Binder variants against a Burkholderiaceae TerB family tellurite resistance protein

The target is a TerB family tellurite resistance protein from Burkholderiaceae.

Target sequence: MRHYHCNSPEAAGRILAACLLSDGHLGLTELEALDRCGMERRLSLNRSRLLSIVQTLYEDLTRCGYLSWSDVCQVDPATLACLAADVHDRQLRRDIIDLCNEAVMADHSYCDREADFLRLLRDAWQLPAQ

Starting binder sequence: NNDASPAGQARSEALIEELFELFAITRAAMRKNGASEENIVEFFAIHYQLRQILEEPVISIKKLLDALKKLKELHKEVQ

Backbone model:
Amino acid sequence: MRHYHCNSPEAAGRILAACLLSDGHLGLTELEALDRCGMERRLSLNRSRLLSIVQTLYEDLTRCGYLSWSDVCQVDPATLACLAADVHDRQLRRDIIDLCNEAVMADHSYCDREADFLRLLRDAWQLPAQ
Amino acid sequence: NNDASPAGQARSEALIEELFELFAITRAAMRKNGASEENIVEFFAIHYQLRQILEEPVISIKKLLDALKKLKELHKEVQ
Repeated sequence: MRHYHCNSPEAAGRILAACLLSDGHLGLTELEALDRCGMERRLSLNRSRLLSIVQTLYEDLTRCGYLSWSDVCQVDPATLACLAADVHDRQLRRDIIDLCNEAVMADHSYCDREADFLRLLRDAWQLPAQ
Repeated sequence: NNDASPAGQARSEALIEELFELFAITRAAMRKNGASEENIVEFFAIHYQLRQILEEPVISIKKLLDALKKLKELHKEVQ
């Protein structure tokens, strides 16, 4: 797993990318929702950079030869904890959670895998359930 | 015509292996050539389609062939 500086746009973007990959459902609806909710302003991250991060994360996760990744684009709890550890800033954490929620709600097809991702992320940051 | 038979299961396993290999080749082509947003979205849409097929109690050869056709088209477009 590649390393990003703590609280960087890339560290935040990688968590958002993991959310988008959690059910393998990356679409224009989700990308448009993120733009409308101020992703560039809140994370200092534009769409082109986010898509680059998504592709890099996909490659990093599939390179490990983990069979569940070849069938399902999901991030295990230990990997999520590592990603979450690179973001300490409380406002940045809130912005990431808000953007993840907007993305998963965008196409009205909220799934159990996305709900599990958000639960684990809130747990890693010791945030209350929403 | 019986996807649950031993012959059907053998064919589905071969198609799944072909799909995984083509995903890897297609991802490499996209990395090398710089895929459009539409190509990236389609890649992950096909990957999601395969995941849903594999979660079914009896894996559908027709659905695997549909996914394979889409992935071959994407690969051709991005190389």

All structures and outcomes described here are computational predictions, assessed at the binding interface, rather than measurements.

Phe20→Lys, in helix 1 of the binder, outperforms the starting design in silico. The phenylalanine only grazes target Ser70, whereas lysine lies against target Trp69, whose indole plausibly suits a long, cationic side chain. Binder His47 also gains contact with target Val72. This variant becomes the incumbent, the best design so far and the basis for further mutations.

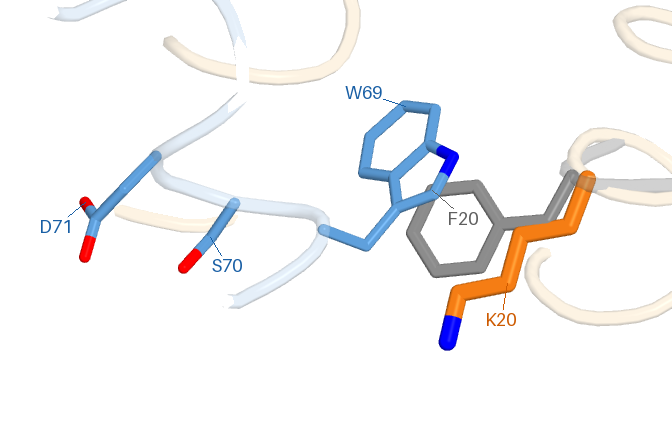
Phe20→Lys beside target Trp69, Ser70 and Asp71, with the old side chain gray, the new one orange and target residues blue. Dashes in these pictures mark polar contacts in a single prediction; only those that persist from model to model count as bonds in the text.

Phe44→Ile, in helix 2, is predicted to diminish binding sharply. The ring nestles among target Leu21, Leu26, Val54, Gln55 and Tyr58, and isoleucine no longer reaches Val54 or Gln55. Binder Arg27 and Glu37 lose contacts too. Hydrophobicity alone seems insufficient for this largely nonpolar patch, and Phe44 stays.

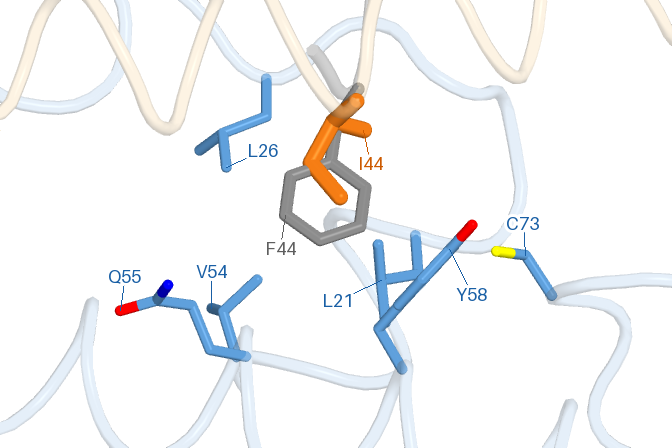
Phe44→Ile among target Leu21, Leu26, Val54, Gln55 and Tyr58.

Lys20→Pro + Phe44→Leu underperforms the incumbent in silico and is dropped. Leucine, like isoleucine, misses target Val54 and Gln55. Proline trades target Trp69 for Tyr66, and binder Leu50 also loses Trp69. Either an underfilled patch or a proline-distorted helix 1 could be responsible.

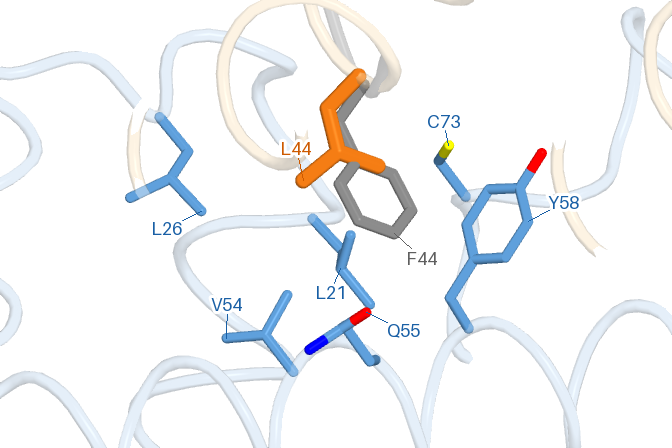
Phe44→Leu among target Leu21, Leu26, Val54, Gln55 and Tyr58.

Val41→Ala + Phe43→His is expected to hurt greatly and is rejected. In the incumbent, these helix 2 residues rest against target Gly27 and Tyr58, respectively. The variant cannot be placed reliably on the target, so its contacts are unknown. Both mutations reduce nonpolar surface, a possible cause, but their effects cannot be separated.

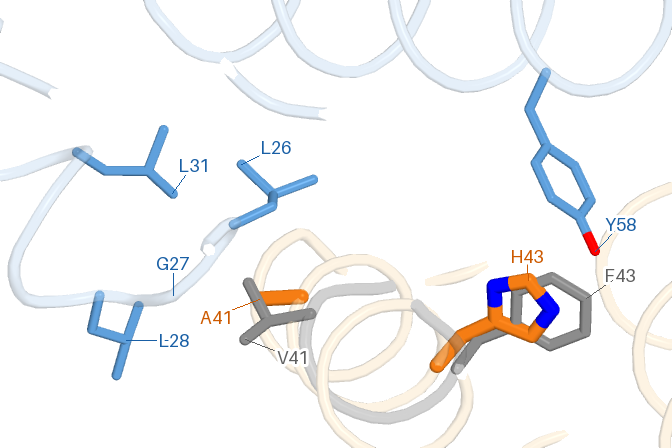
Val41→Ala + Phe43→His near target Leu26, Gly27, Leu28, Leu31 and Tyr58.

Arg27→Lys, in helix 1, leaves predicted binding essentially unchanged. Lysine preserves the salt bridge to target Glu59 and the contact with Tyr58, but gives up the hydrogen bond to Gln55. A new hydrogen bond from binder Arg31 to target Thr56 may compensate. The incumbent stands.

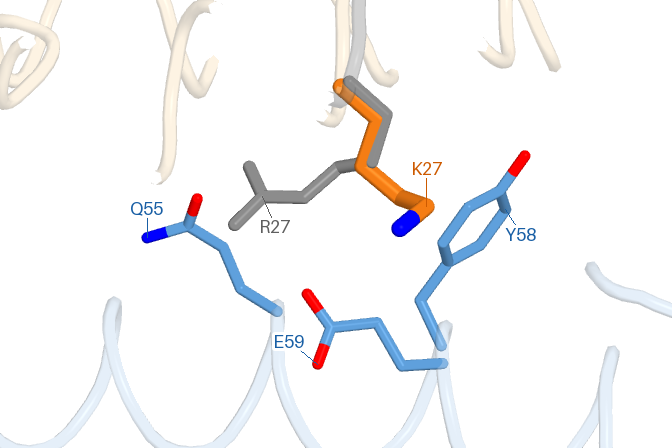
Arg27→Lys beside target Gln55, Tyr58 and Glu59.

Glu37→Ile + Phe43→Val, both in helix 2, underperforms severely in silico and is discarded. Binder Glu37 normally lies along target Leu28, Leu31 and Leu51 and forms a salt bridge with Arg47, while binder Phe43 meets target Tyr58. Removing the charge or the ring could be costly, although no trustworthy model of the complex emerges to show the new contacts.

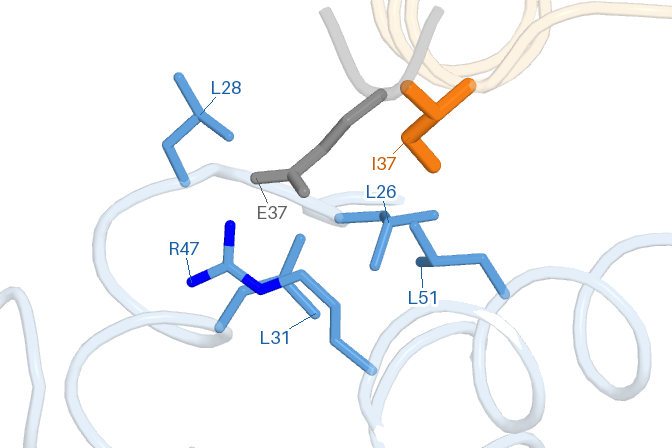
Glu37→Ile near target Leu28, Leu31, Arg47 and Leu51.

Lys20→Tyr + His47→Asp is predicted to diminish binding and is not kept. Tyrosine retains target Trp69 and adds Leu67. Aspartate, in helix 2, still hydrogen-bonds to target Tyr58 but loses the histidine's contacts with Trp69, Val72 and Cys73. Binder Arg27 also loses its hydrogen bond and salt bridge. The histidine ring may supply useful packing, though neither mutation is tested alone.

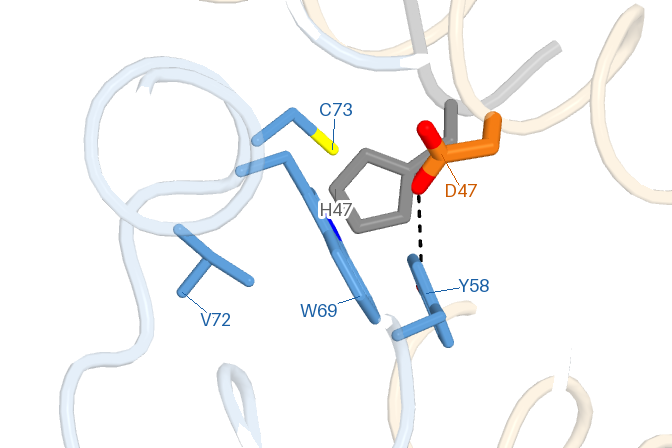
His47→Asp beside target Tyr58, Trp69, Val72 and Cys73.

Arg27→Phe + Leu50→Val is predicted to boost binding substantially. Phenylalanine gives up the arginine's hydrogen bond and salt bridge and instead lies across target Gln55, Tyr58 and Glu59. Valine, in helix 2, touches target Trp69 as leucine did. Binder Arg31 gains contact with target Gln55 and a hydrogen bond to Thr56, while binder His47 loses target Val72. A ring may suit this target helix because even its polar side chains expose carbon surface, but the gain belongs to the pair of mutations. Both enter the incumbent.

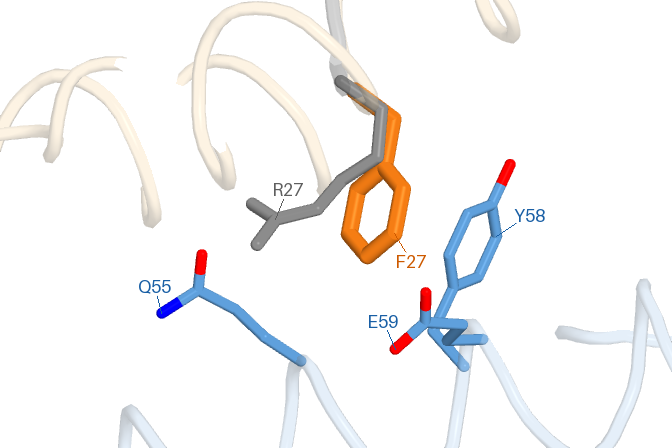
Arg27→Phe beside target Gln55, Tyr58 and Glu59.

Tyr48→His + Arg51→Glu, both in helix 2, is expected to help. Histidine stays against target loop residues Asp23 and Gly24, without the tyrosine's hydrogen bond to the Asp23 backbone. Glutamate exchanges the arginine's hydrogen bond to target Gln74 for contact with Trp69, and binder His47 loses target Cys73. These contacts do not readily explain the improvement. Both mutations are carried forward.

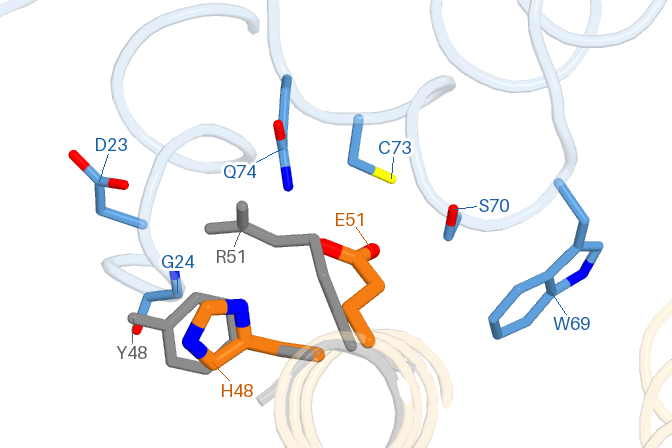
Tyr48→His + Arg51→Glu near target Asp23, Gly24, Trp69 and Gln74.

His48→Trp + Leu54→Pro underperforms the new incumbent by a wide margin in silico and is rejected. Beforehand, His48 touches target Asp23 and Gly24, and Leu54 touches target Trp69. Afterward, the binder's placement is too uncertain to assign contacts. Tryptophan might crowd the target loop, or proline might disrupt helix 2.

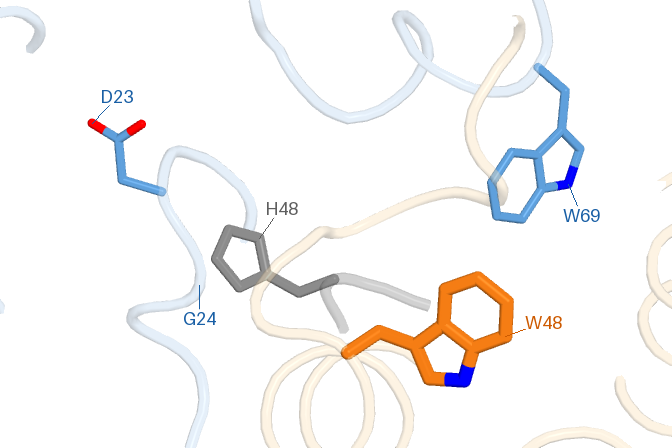
His48→Trp, overlaid on the incumbent's pose, near target Asp23, Gly24 and Trp69.

Leu15→Ile is neutral in silico. Neither side chain at this helix 1 position makes lasting contact with the target, which is consistent with a conservative exchange having little effect. Leu15 is retained.

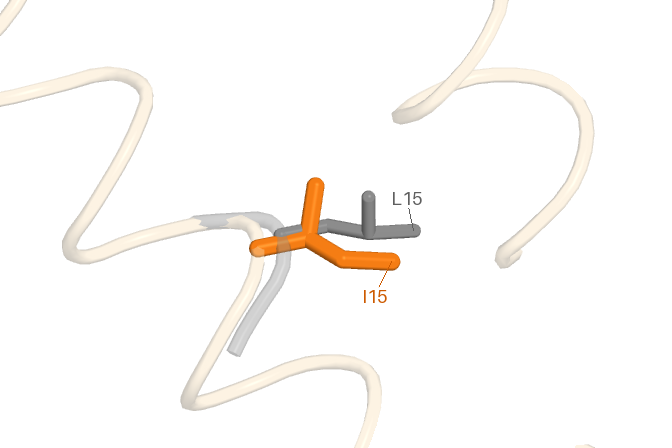
Leu15→Ile, with no target residue near enough to be shown.

Phe27→Tyr + Glu38→Arg is expected to hurt and is set aside. Tyrosine preserves the ring's packing and adds hydrogen bonds to target Glu59 and the Gln55 backbone. Position 38, in helix 2, has no persistent target contact before or after. Elsewhere, binder His48 gains a hydrogen bond to the target Asp23 backbone, binder Arg31 loses its bond to target Thr56, and binder Glu51 shifts from target Trp69 to Ser70. The added bonds may not repay these rearrangements, and the charge reversal could also contribute.

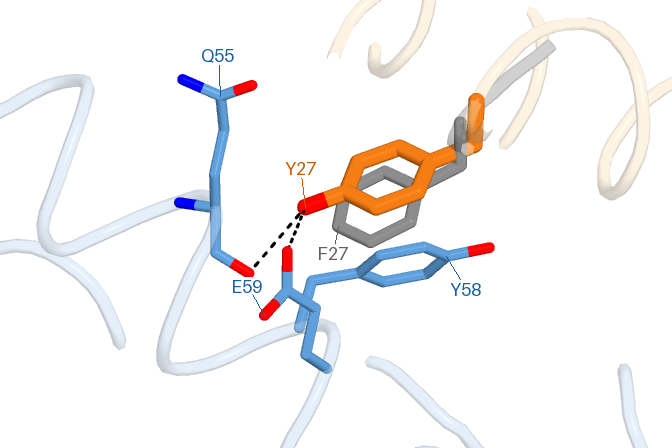
Phe27→Tyr beside target Gln55, Tyr58 and Glu59.

Glu55→Gln, in binder helix 2, makes no appreciable difference to predicted binding. Either side chain only brushes target Gln74, suggesting that the charge here matters little. Binder Arg31 gains a hydrogen bond to the target Gln55 backbone without evident benefit, and the incumbent is unchanged.

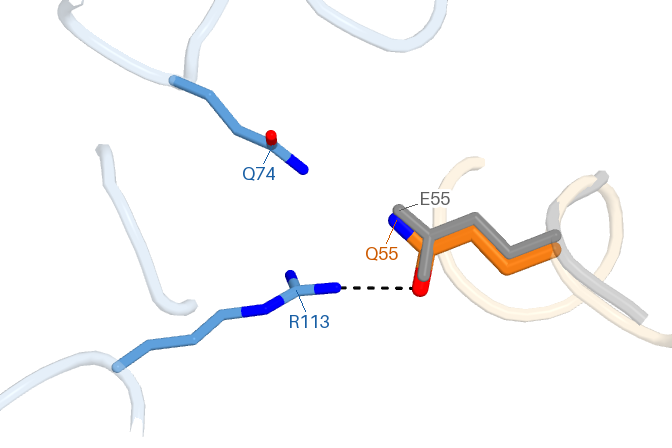
Binder Glu55→Gln near target Gln74 and Arg113.

With Phe27→Asn + Glu37→Tyr, binding is predicted to diminish greatly. Asparagine keeps target Tyr58 but loses Gln55 and Glu59. Tyrosine retains only target Leu28, forfeiting Leu31, Leu51 and the salt bridge to Arg47. Thinner contact on both binder helices probably underlies the decline, and neither mutation is kept.

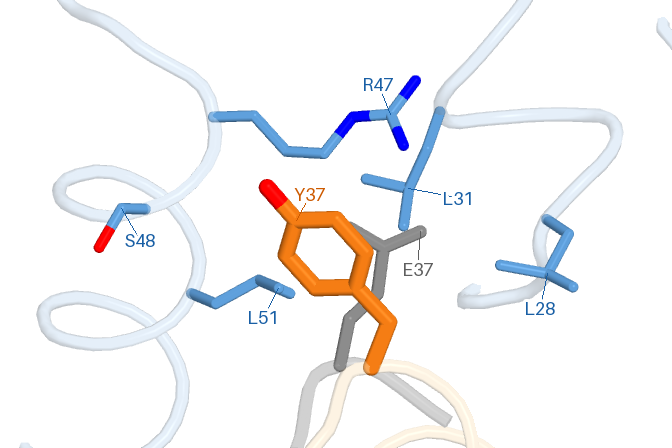
Glu37→Tyr near target Leu28, Leu31, Arg47, Ser48 and Leu51.

His48→Gln + Glu51→Gln underperforms in silico and is not adopted. Gln48 hydrogen-bonds to the side chain and backbone of target Asp23 and extends to His25, while Gln51 leaves target Trp69 for Ser70. The lost indole contact, or the cost of stripping water from polar groups, may outweigh the new bonds.

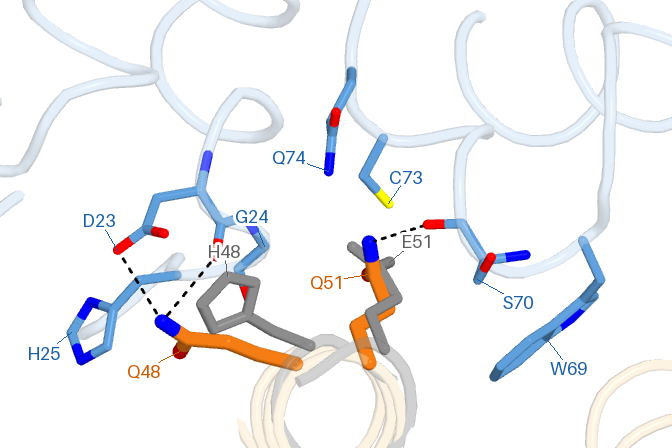
His48→Gln + Glu51→Gln near target Asp23, Gly24, His25, Trp69 and Ser70.

Phe27→Tyr + His47→Tyr is expected to hurt, so the incumbent remains. Tyr47 reaches target Val72 and Cys73 but lacks the histidine's hydrogen bond to target Tyr58. Tyr27 again adds hydrogen bonds to target Gln55 and Glu59, and binder Arg31 again loses its bond to target Thr56. The repetition casts suspicion on Tyr27, although no variant isolates it.

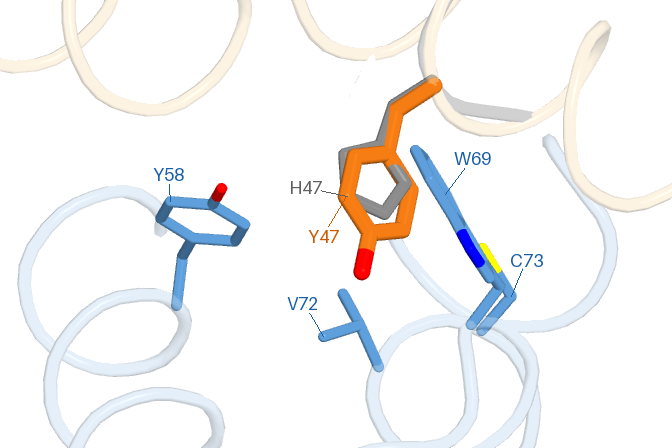
His47→Tyr beside target Tyr58, Trp69, Val72 and Cys73.

The best design overall carries Phe20→Lys + Arg27→Phe + Tyr48→His + Leu50→Val + Arg51→Glu. It far outperforms the starting design in silico, and its interface is predicted with confidence.

Final binder sequence: NNDASPAGQARSEALIEELKELFAITFAAMRKNGASEENIVEFFAIHHQVEQILEEPVISIKKLLDALKKLKELHKEVQ

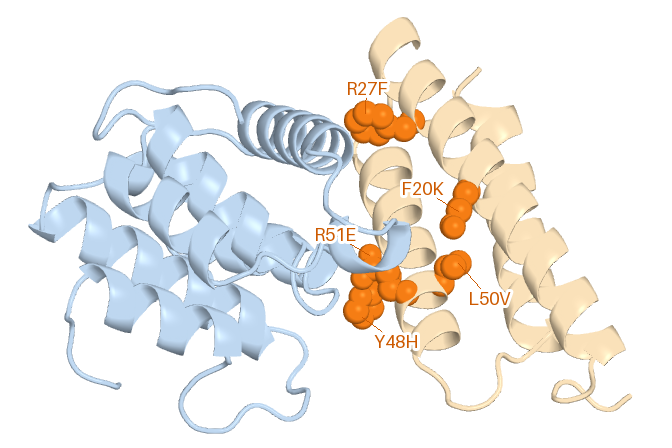
The final complex, with the target pale blue, the binder pale orange and side chains that differ from the start as orange spheres.

The predictions favor a binder that covers the target surface around Tyr58 with rings. Binder Phe44 fills the patch formed by target Leu21, Leu26, Val54 and Tyr58, and has the clearest individual support. Binder Phe27 spans target Gln55, Tyr58 and Glu59, while binder Phe43 and His47 both meet target Tyr58, the histidine with a hydrogen bond. The case for these rings rests on paired mutations.

Around this core, the favored design places acidic Glu37 against target Arg47 and basic Arg31 against target Thr56 and Glu59. Nonpolar Ile40 and Val41 of the binder cover target Leu51 and Gly27, respectively, and binder His48 sits against the target's Asp23 loop. Target Trp69 is surrounded by binder Lys20, Phe23, His47, Val50, Glu51 and Leu54, with lysine preferred over phenylalanine at position 20.

The predictions disfavor smaller aliphatic residues at binder position 44 and, less directly, loss of the acid at 37, replacement of Phe43, tyrosine or asparagine at 27, and proline in either helix. Extra hydrogen bonds are a poor guide on their own, since variants that add them while giving up existing contacts can underperform in silico.